Reading the Interface of a Minibinder Against a DUF3224 Protein

The starting design is a 63-residue minibinder with four helices. Its third helix lies against the strands of the target, a bacterial DUF3224 domain-containing protein, while the first two reach neighbouring loops and the fourth meets a strand at the edge of the site.

Target sequence: MGKSEATGTFEVRLTPAESGDGPIGTLSIDKTFQGDLQGTSVGQMLAFRTPVEGSAGYVAMERVTGTLAGRHGSFTLQHNGLMDRGAPSLAVVVVPDSGTDGLSGLTGTMEIIVSPGRHDYCFHYGLPA

Starting binder: MLSIEDLYGKEVSYEEAKEVAKEYLEEEGLEDPDEPAEFYVFLVQVVGFAPSDEEVKKFFLGQ

A model of the two together, with the target as the first chain:
């Protein structure tokens, strides 16, 4: 199983849910990926802010459909993000065995790099031969 | 000293980032920016969402 790196950009829209019940916020995610990974995703984000300033967290799931390394299929990314009194951390990983068709067996992690109005990704992935 | 652009790809303290975000949101017309600035910093530094000026107006100001 080889390991590879895909880079590119994405456009993203976050949309708050109309009816958020209780203290956990819900948002929808829509992305379009360009570059080495080409496709779209839809997903959901849950977020929680604490009364301690700079401490909050979110989780998300997004289903990607597209083409990677000439192989077409779908896969799911799971997000786990925290801010701990101002100290940020994020992990974005492929849900095990979520890949379909040409992306069956996909594993990996994704880094997100932001600039004003620009979202870059670096996706460290593995695919079976 | 710091501008909104300095929040991206640069290690700034949360306090500095929040103050910059508050000033930016006030300049964009937001009347009570404290909690919105907290959320803005979270979006940028944790979620990796970098809204444009146009998106800020729509997302935070309802424009």

All structures here are modelled, so every effect on binding is a prediction rather than a measurement. Each round changes the parent, the best design so far. Residues belong to the binder unless assigned to the target.

Round 1. Tyr8 in helix 1 rests on target Val114, Ser115 and Pro116; Phe42 in helix 3 covers target Ala56, Gly57, Tyr58 and Met83; and Ala50, in a loop, hydrogen-bonds through its backbone to target His119. What follows from Tyr8 to Asn, Phe42 to Leu and Ala50 to Tyr together? Prediction: affinity decreases. The binder sits differently, with Asn8 grazing target Pro116 and Arg118, Leu42 disengaged, and Tyr50 against target Met83. Losing two aromatic surfaces may matter, but the changes cannot be separated.

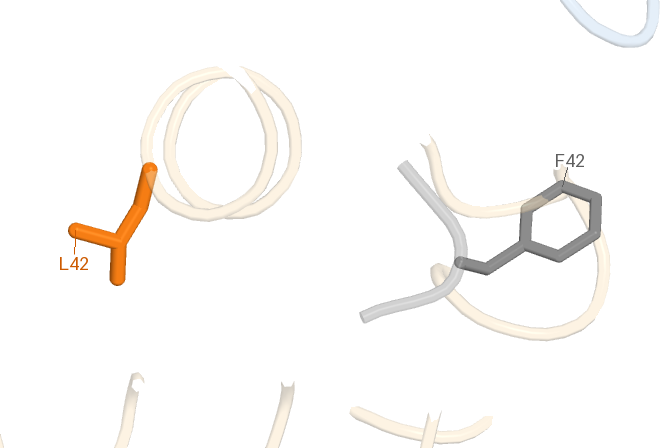
Phe42 to Leu, with the old binder overlaid on the new pose, old side chain gray and new orange; target residues, blue in these close-ups, are too distant to appear. These views use one predicted model apiece and draw its polar contacts as dashes; the description keeps to bonds found in a majority of the models.

Round 2. Lys58 in helix 4 makes no lasting contact with the target. What does Lys58 to Arg do? Prediction: the variant is expected to be a stronger binder, and it becomes the parent. Arg58 lies near target Arg13. Like charges ordinarily repel, so this contact does not explain the gain.

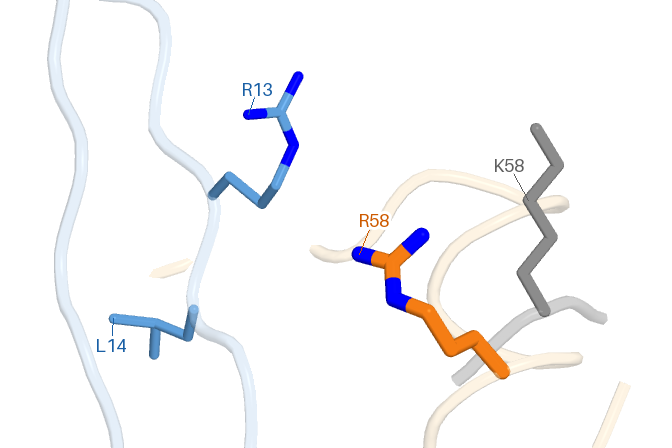
Lys58 to Arg, with target Arg13 and Leu14.

Round 3. Next door, Phe59 lies against target Leu14, Pro16 and Leu27. How does Phe59 to Gln fare? Prediction: affinity decreases sharply, and the complex cannot be modelled reliably. A polar amide is probably a poor partner for three hydrocarbon side chains.

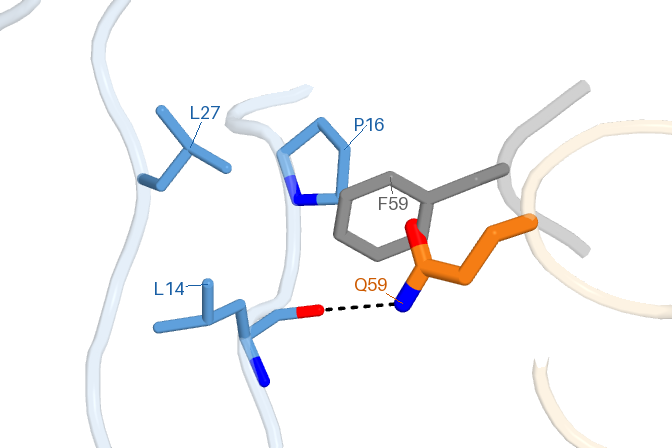
Phe59 to Gln, with target Leu14, Pro16 and Leu27.

Round 4. Glu55, also in helix 4, only brushes target Val12. What happens with Glu55 to Gln, which keeps the shape and removes the charge? Prediction: a weaker binder is expected. Gln55 skims target Val12 and Arg13, and Arg58 no longer approaches that arginine. Perhaps the negative charge helps the two positive groups sit together.

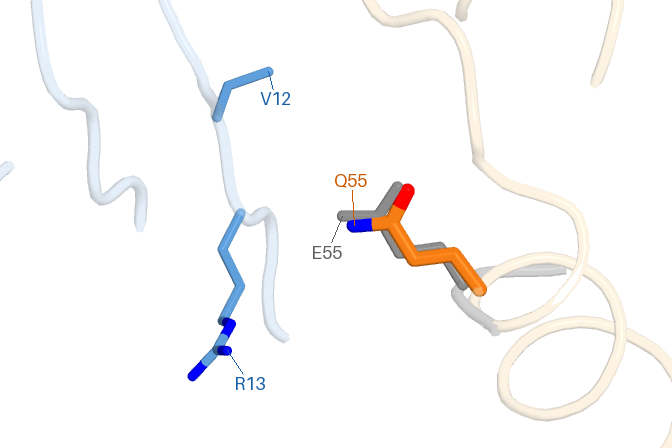
Glu55 to Gln, with target Val12 and Arg13.

Round 5. Glu5 in helix 1 touches target Pro116. In helix 3, Glu35 forms a salt bridge with target Arg49, while Phe39 has no regular target partner. What comes of Glu5 to Met, Glu35 to Asp and Phe39 to Ser? Prediction: there is a large decrease in affinity, with no dependable binding arrangement. The shorter Asp may fall short of the arginine, or Ser may undermine the binder's fold; no single cause is isolated.

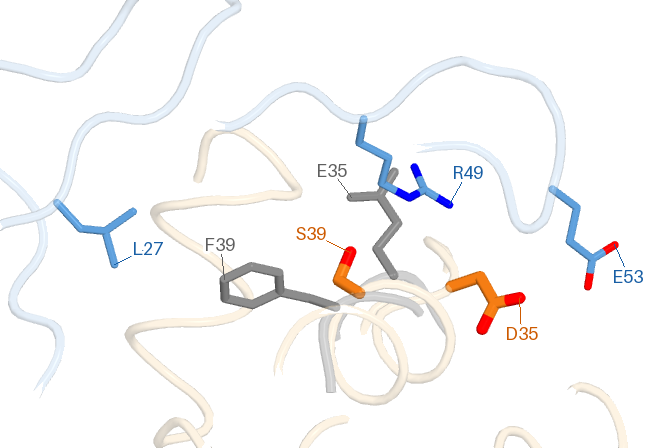
Glu35 to Asp and Phe39 to Ser, with target Leu27, Arg49 and Glu53.

Round 6. Phe42 spans target Ala56, Gly57, Tyr58 and Met83. What is the effect of Phe42 to Met alone? Prediction: the design is expected to be a much weaker binder. Met42 retains only target Tyr58. Glycine and alanine leave a shallow surface on the strand, which a flat ring probably covers better than a flexible chain.

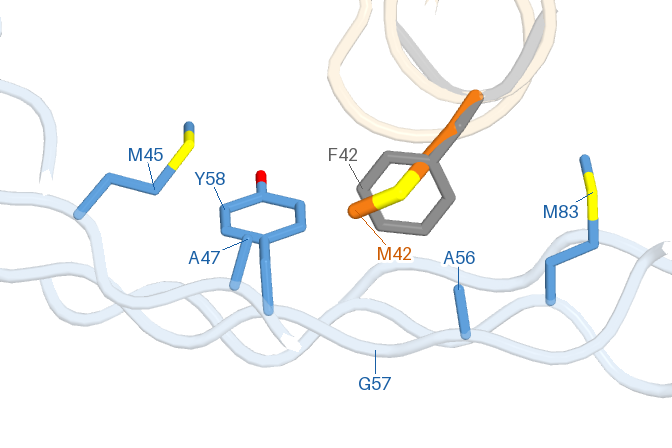
Phe42 to Met, with target Ala56, Gly57, Tyr58 and Met83.

Round 7. One helical turn beyond Phe42 and its patch, Val46 nestles among target Tyr58, Gly81, Leu82, Met83 and Pro88. Phe49, in the following loop, meets target Val12 and Leu14. What about Phe42 to Met with Val46 to Ile and Phe49 to Arg? Prediction: affinity decreases steeply, and the binder's placement is uncertain. Met42 was already costly alone, so this says little about the other two changes.

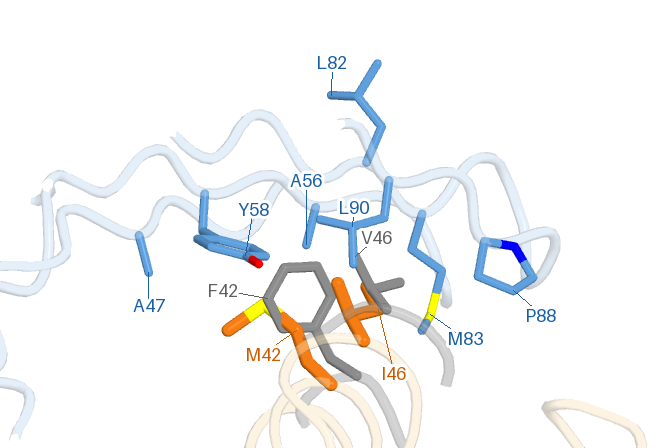
Val46 to Ile and Phe42 to Met, with target Ala56, Tyr58, Met83 and Pro88.

Round 8. Ala50 sits against target His119 and makes a backbone hydrogen bond to it. Where does Ala50 to Glu lead? Prediction: a far weaker binder is expected. Glu50 bonds instead to the backbone of target Gly117, and the binder shifts. Glu38 loses its salt bridge to target Arg49, Gln45 leaves target Pro88, and Arg58 moves away from target Arg13. A larger side chain here seems to displace the whole interface.

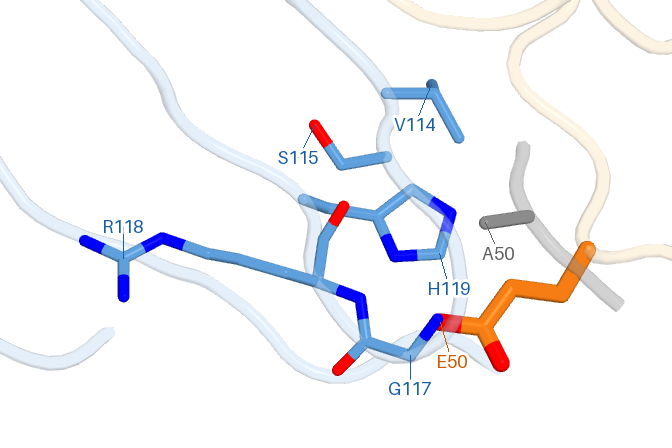
Ala50 to Glu, with target Gly117, Arg118 and His119.

Round 9. Tyr14 in helix 2 lies across target Glu53, Gly54, Met83 and Gly86. What does Tyr14 to Trp bring? Prediction: affinity decreases greatly. Trp14 keeps all four neighbours and adds a hydrogen bond to target Glu53, but Gln45 loses target Pro88. The bulkier ring may disturb the seating of helix 3, though the contacts hardly account for so large a loss.

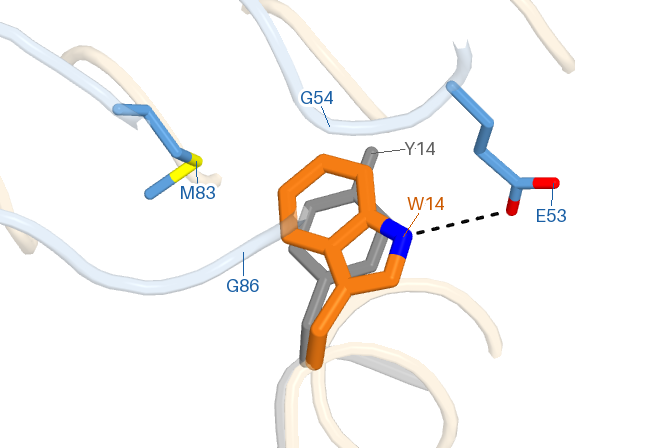
Tyr14 to Trp, with target Glu53, Gly54, Met83 and Gly86.

Round 10. Phe42 still covers target Ala56, Gly57, Tyr58 and Met83. How does Phe42 to Leu behave by itself? Prediction: the variant is expected to be a much weaker binder, and no trustworthy complex emerges. Leu and Met are both hydrophobic, so their shared result suggests that the ring's size and shape matter.

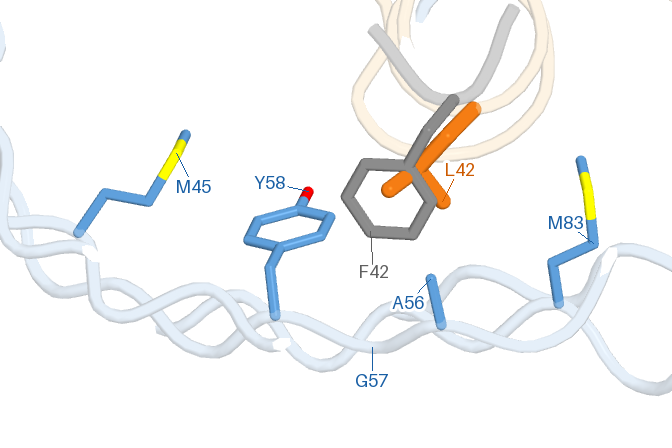
Phe42 to Leu, with target Ala56, Gly57, Tyr58 and Met83.

Round 11. Val41 in helix 3 makes only glancing contact with target Met83. What results from Val41 to Ala? Prediction: affinity decreases heavily, leaving the binding geometry unresolved. So light a contact cannot readily explain this; Val41 may instead brace the binder's own structure.

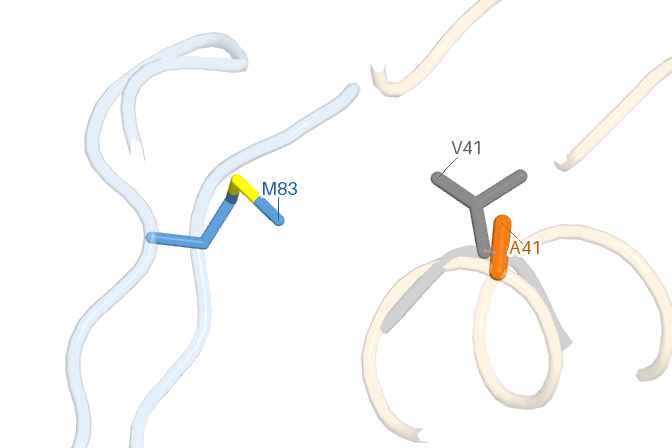
Val41 to Ala, with target Met83.

Round 12. Val20 in helix 2 has no consistent contact with the target. What does Val20 to Ile, one extra carbon, do? Prediction: affinity increases, and Ile20 joins Arg58 in the parent. It has no steady target partner either, so any benefit is presumably indirect, perhaps through a snugger fit within the binder.

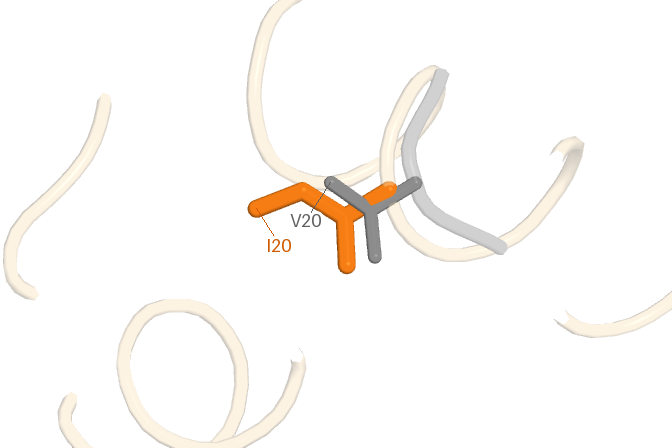
Val20 to Ile, with no target residue near enough to show.

Round 13. Glu38 in helix 3 pairs with target Arg49 and hydrogen-bonds to the backbone of target Gly54, despite the nearby negative charge of target Glu53. Leu43 and Glu55 lightly touch target Leu14 and Val12, respectively. What follows from Glu38 to Asn, Leu43 to Ala and Glu55 to Val? Prediction: a much weaker binder is expected, without a credible placement. Asn cannot form the salt bridge, but any of the three changes could contribute.

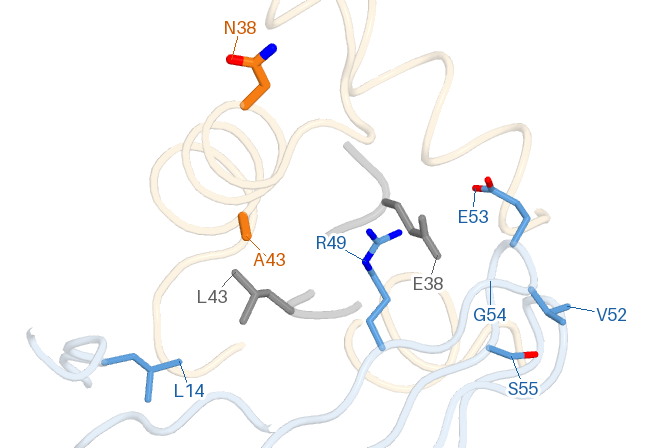
Glu38 to Asn and Leu43 to Ala, overlaid on the parent's pose, with target Leu14, Arg49, Glu53 and Gly54.

Round 14. Glu55 still grazes target Val12. How does Glu55 to Gln play out now that the parent carries Ile20? Prediction: affinity decreases, this time by a wide margin, and the model gives no reliable pose. The direction agrees with round 4, again suggesting a role for the charge.

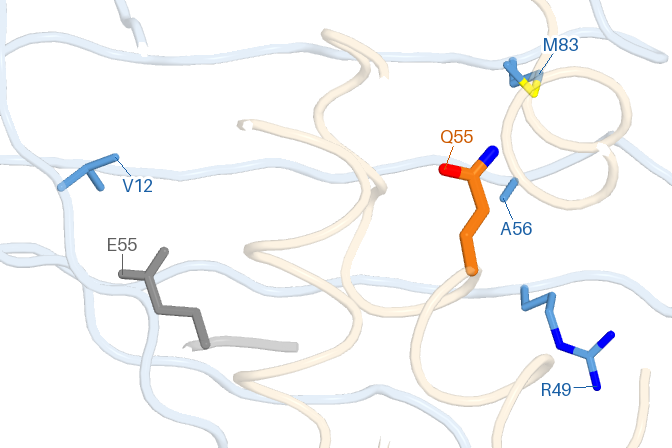
Glu55 to Gln, overlaid on the parent's pose, with target Val12, Arg49, Ala56 and Met83.

Round 15. With the same light contact between Glu55 and target Val12, what does the shorter amide of Glu55 to Asn do? Prediction: this is expected to be a far weaker binder. Asn55 loses touch with the target, and two distant hydrogen bonds disappear: Tyr14 to target Glu53, and Glu38 to target Gly54. Every replacement at 55 has removed the negative charge, which may help position the binder as a whole.

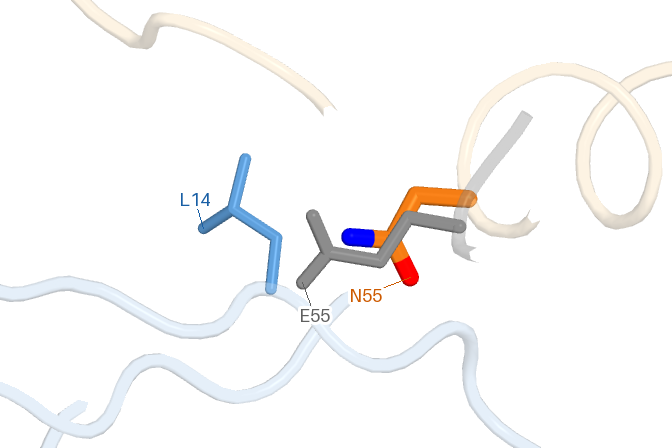
Glu55 to Asn, with the old binder overlaid on the new pose and target Leu14 shown.

Round 16. In this parent, Tyr14 hydrogen-bonds to target Glu53 and touches target Gly54, Met83 and Gly86. Phe42 covers its usual patch, and Val47 in helix 3 meets target Met45 and Tyr58. What comes of Tyr14 to His, Phe42 to Leu and Val47 to Met? Prediction: affinity decreases a great deal. His14 keeps only the two target glycines and Leu42 only target Ala56, while Met47 holds both partners. Glu38 loses its salt bridge, and Glu15 comes near the like-charged target Glu53. Leu42 could suffice to explain the loss, so the others cannot be judged.

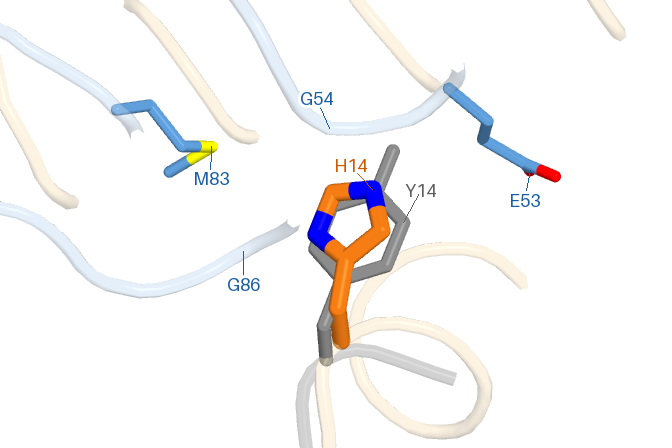
Tyr14 to His, with target Glu53, Gly54, Met83 and Gly86.

Round 17. Ile4 in helix 1 just reaches target Pro116. What about Ile4 to Leu? Prediction: affinity is essentially unchanged, and the parent keeps Ile4. Leu4 gives up the contact, suggesting that it contributes little.

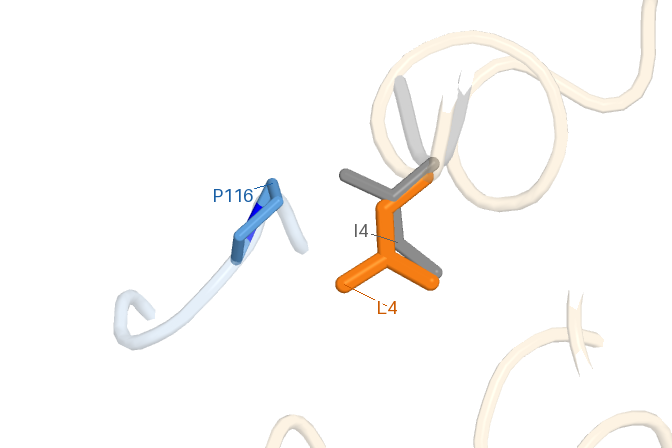
Ile4 to Leu, with target Pro116.

Round 18. Phe59 rests on target Leu14, Pro16 and Leu27. What does the added hydroxyl of Phe59 to Tyr do? Prediction: a much weaker binder is expected, with its position on the target in doubt. As with Gln, a polar group probably fits badly against this nonpolar patch.

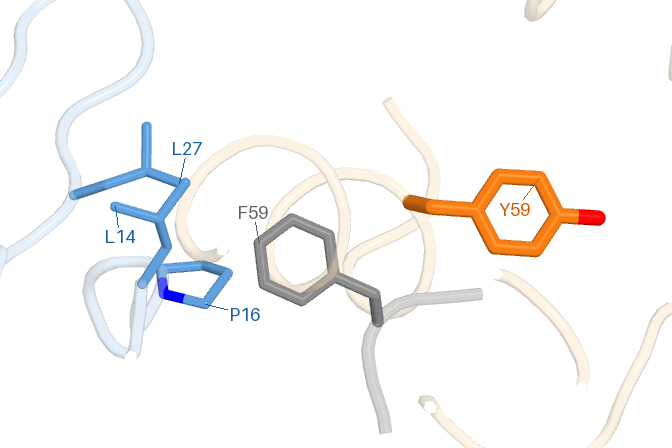
Phe59 to Tyr, overlaid on the parent's pose, with target Leu14, Pro16 and Leu27.

Round 19. Leu2 and Gly9 lie in loops without regular target contacts, while Phe59 meets target Leu14, Pro16 and Leu27. What follows from Leu2 to Pro, Gly9 to Lys and Phe59 to Leu? Prediction: affinity increases, and all three are kept. Pro2 and Lys9 remain unengaged, and Leu59 touches only target Pro16. Arg58 gains a hydrogen bond to the backbone of target Leu14, while Glu38 loses its bond to target Gly54. The smaller, still nonpolar Leu may let Arg58 approach the strand, but no one change can take the credit.

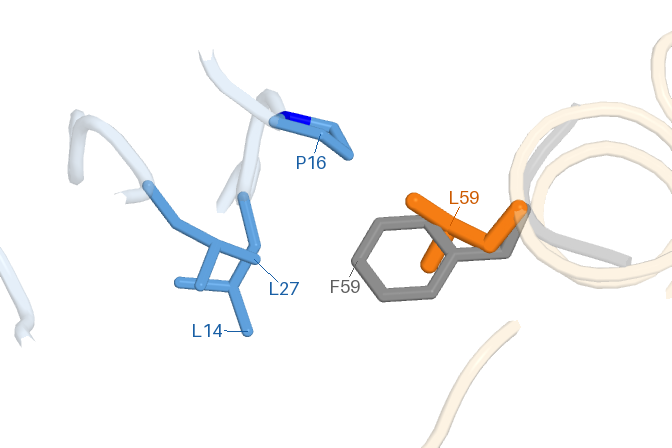
Phe59 to Leu, with target Leu14, Pro16 and Leu27.

The design from round 19 is the best overall. It carries Pro2, Lys9, Ile20, Arg58 and Leu59, has a confidently modelled interface, and is expected to be a much stronger binder than the start.

Final binder: MPSIEDLYKKEVSYEEAKEIAKEYLEEEGLEDPDEPAEFYVFLVQVVGFAPSDEEVKRLFLGQ

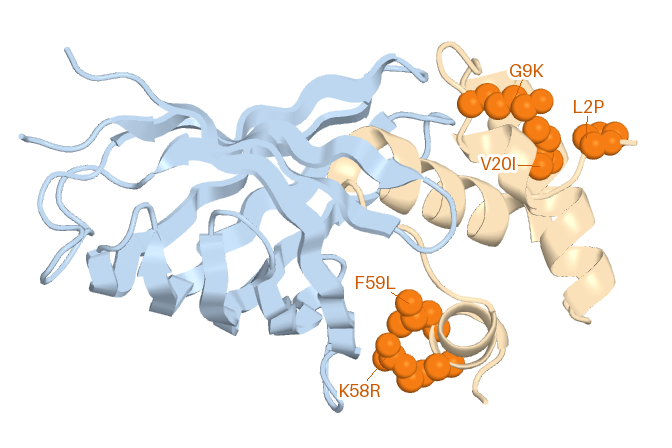
The final complex, target pale blue and binder pale orange, with side chains that differ from the start as orange spheres.

What does this target want? The predictions favor a hydrophobic centre, with Phe42 over target Ala56, Gly57, Tyr58 and Met83. Val46, Val47 and Phe49 extend that surface, and Glu35 and Glu38 pair with target Arg49, though none of these five was changed alone. Around the centre, the predictions favor Tyr14 by target Glu53, a small Ala50 at target His119, Arg58 beside the backbone of target Leu14, and a nonpolar residue at 59 against target Pro16. Ile20, Val41 and a negative charge at 55 are also favored, despite little or no direct contact.

The predictions argue against replacing the ring at 42 with Leu or Met, enlarging 14 or 50, trimming 41, neutralizing 55, or putting a polar group at 59.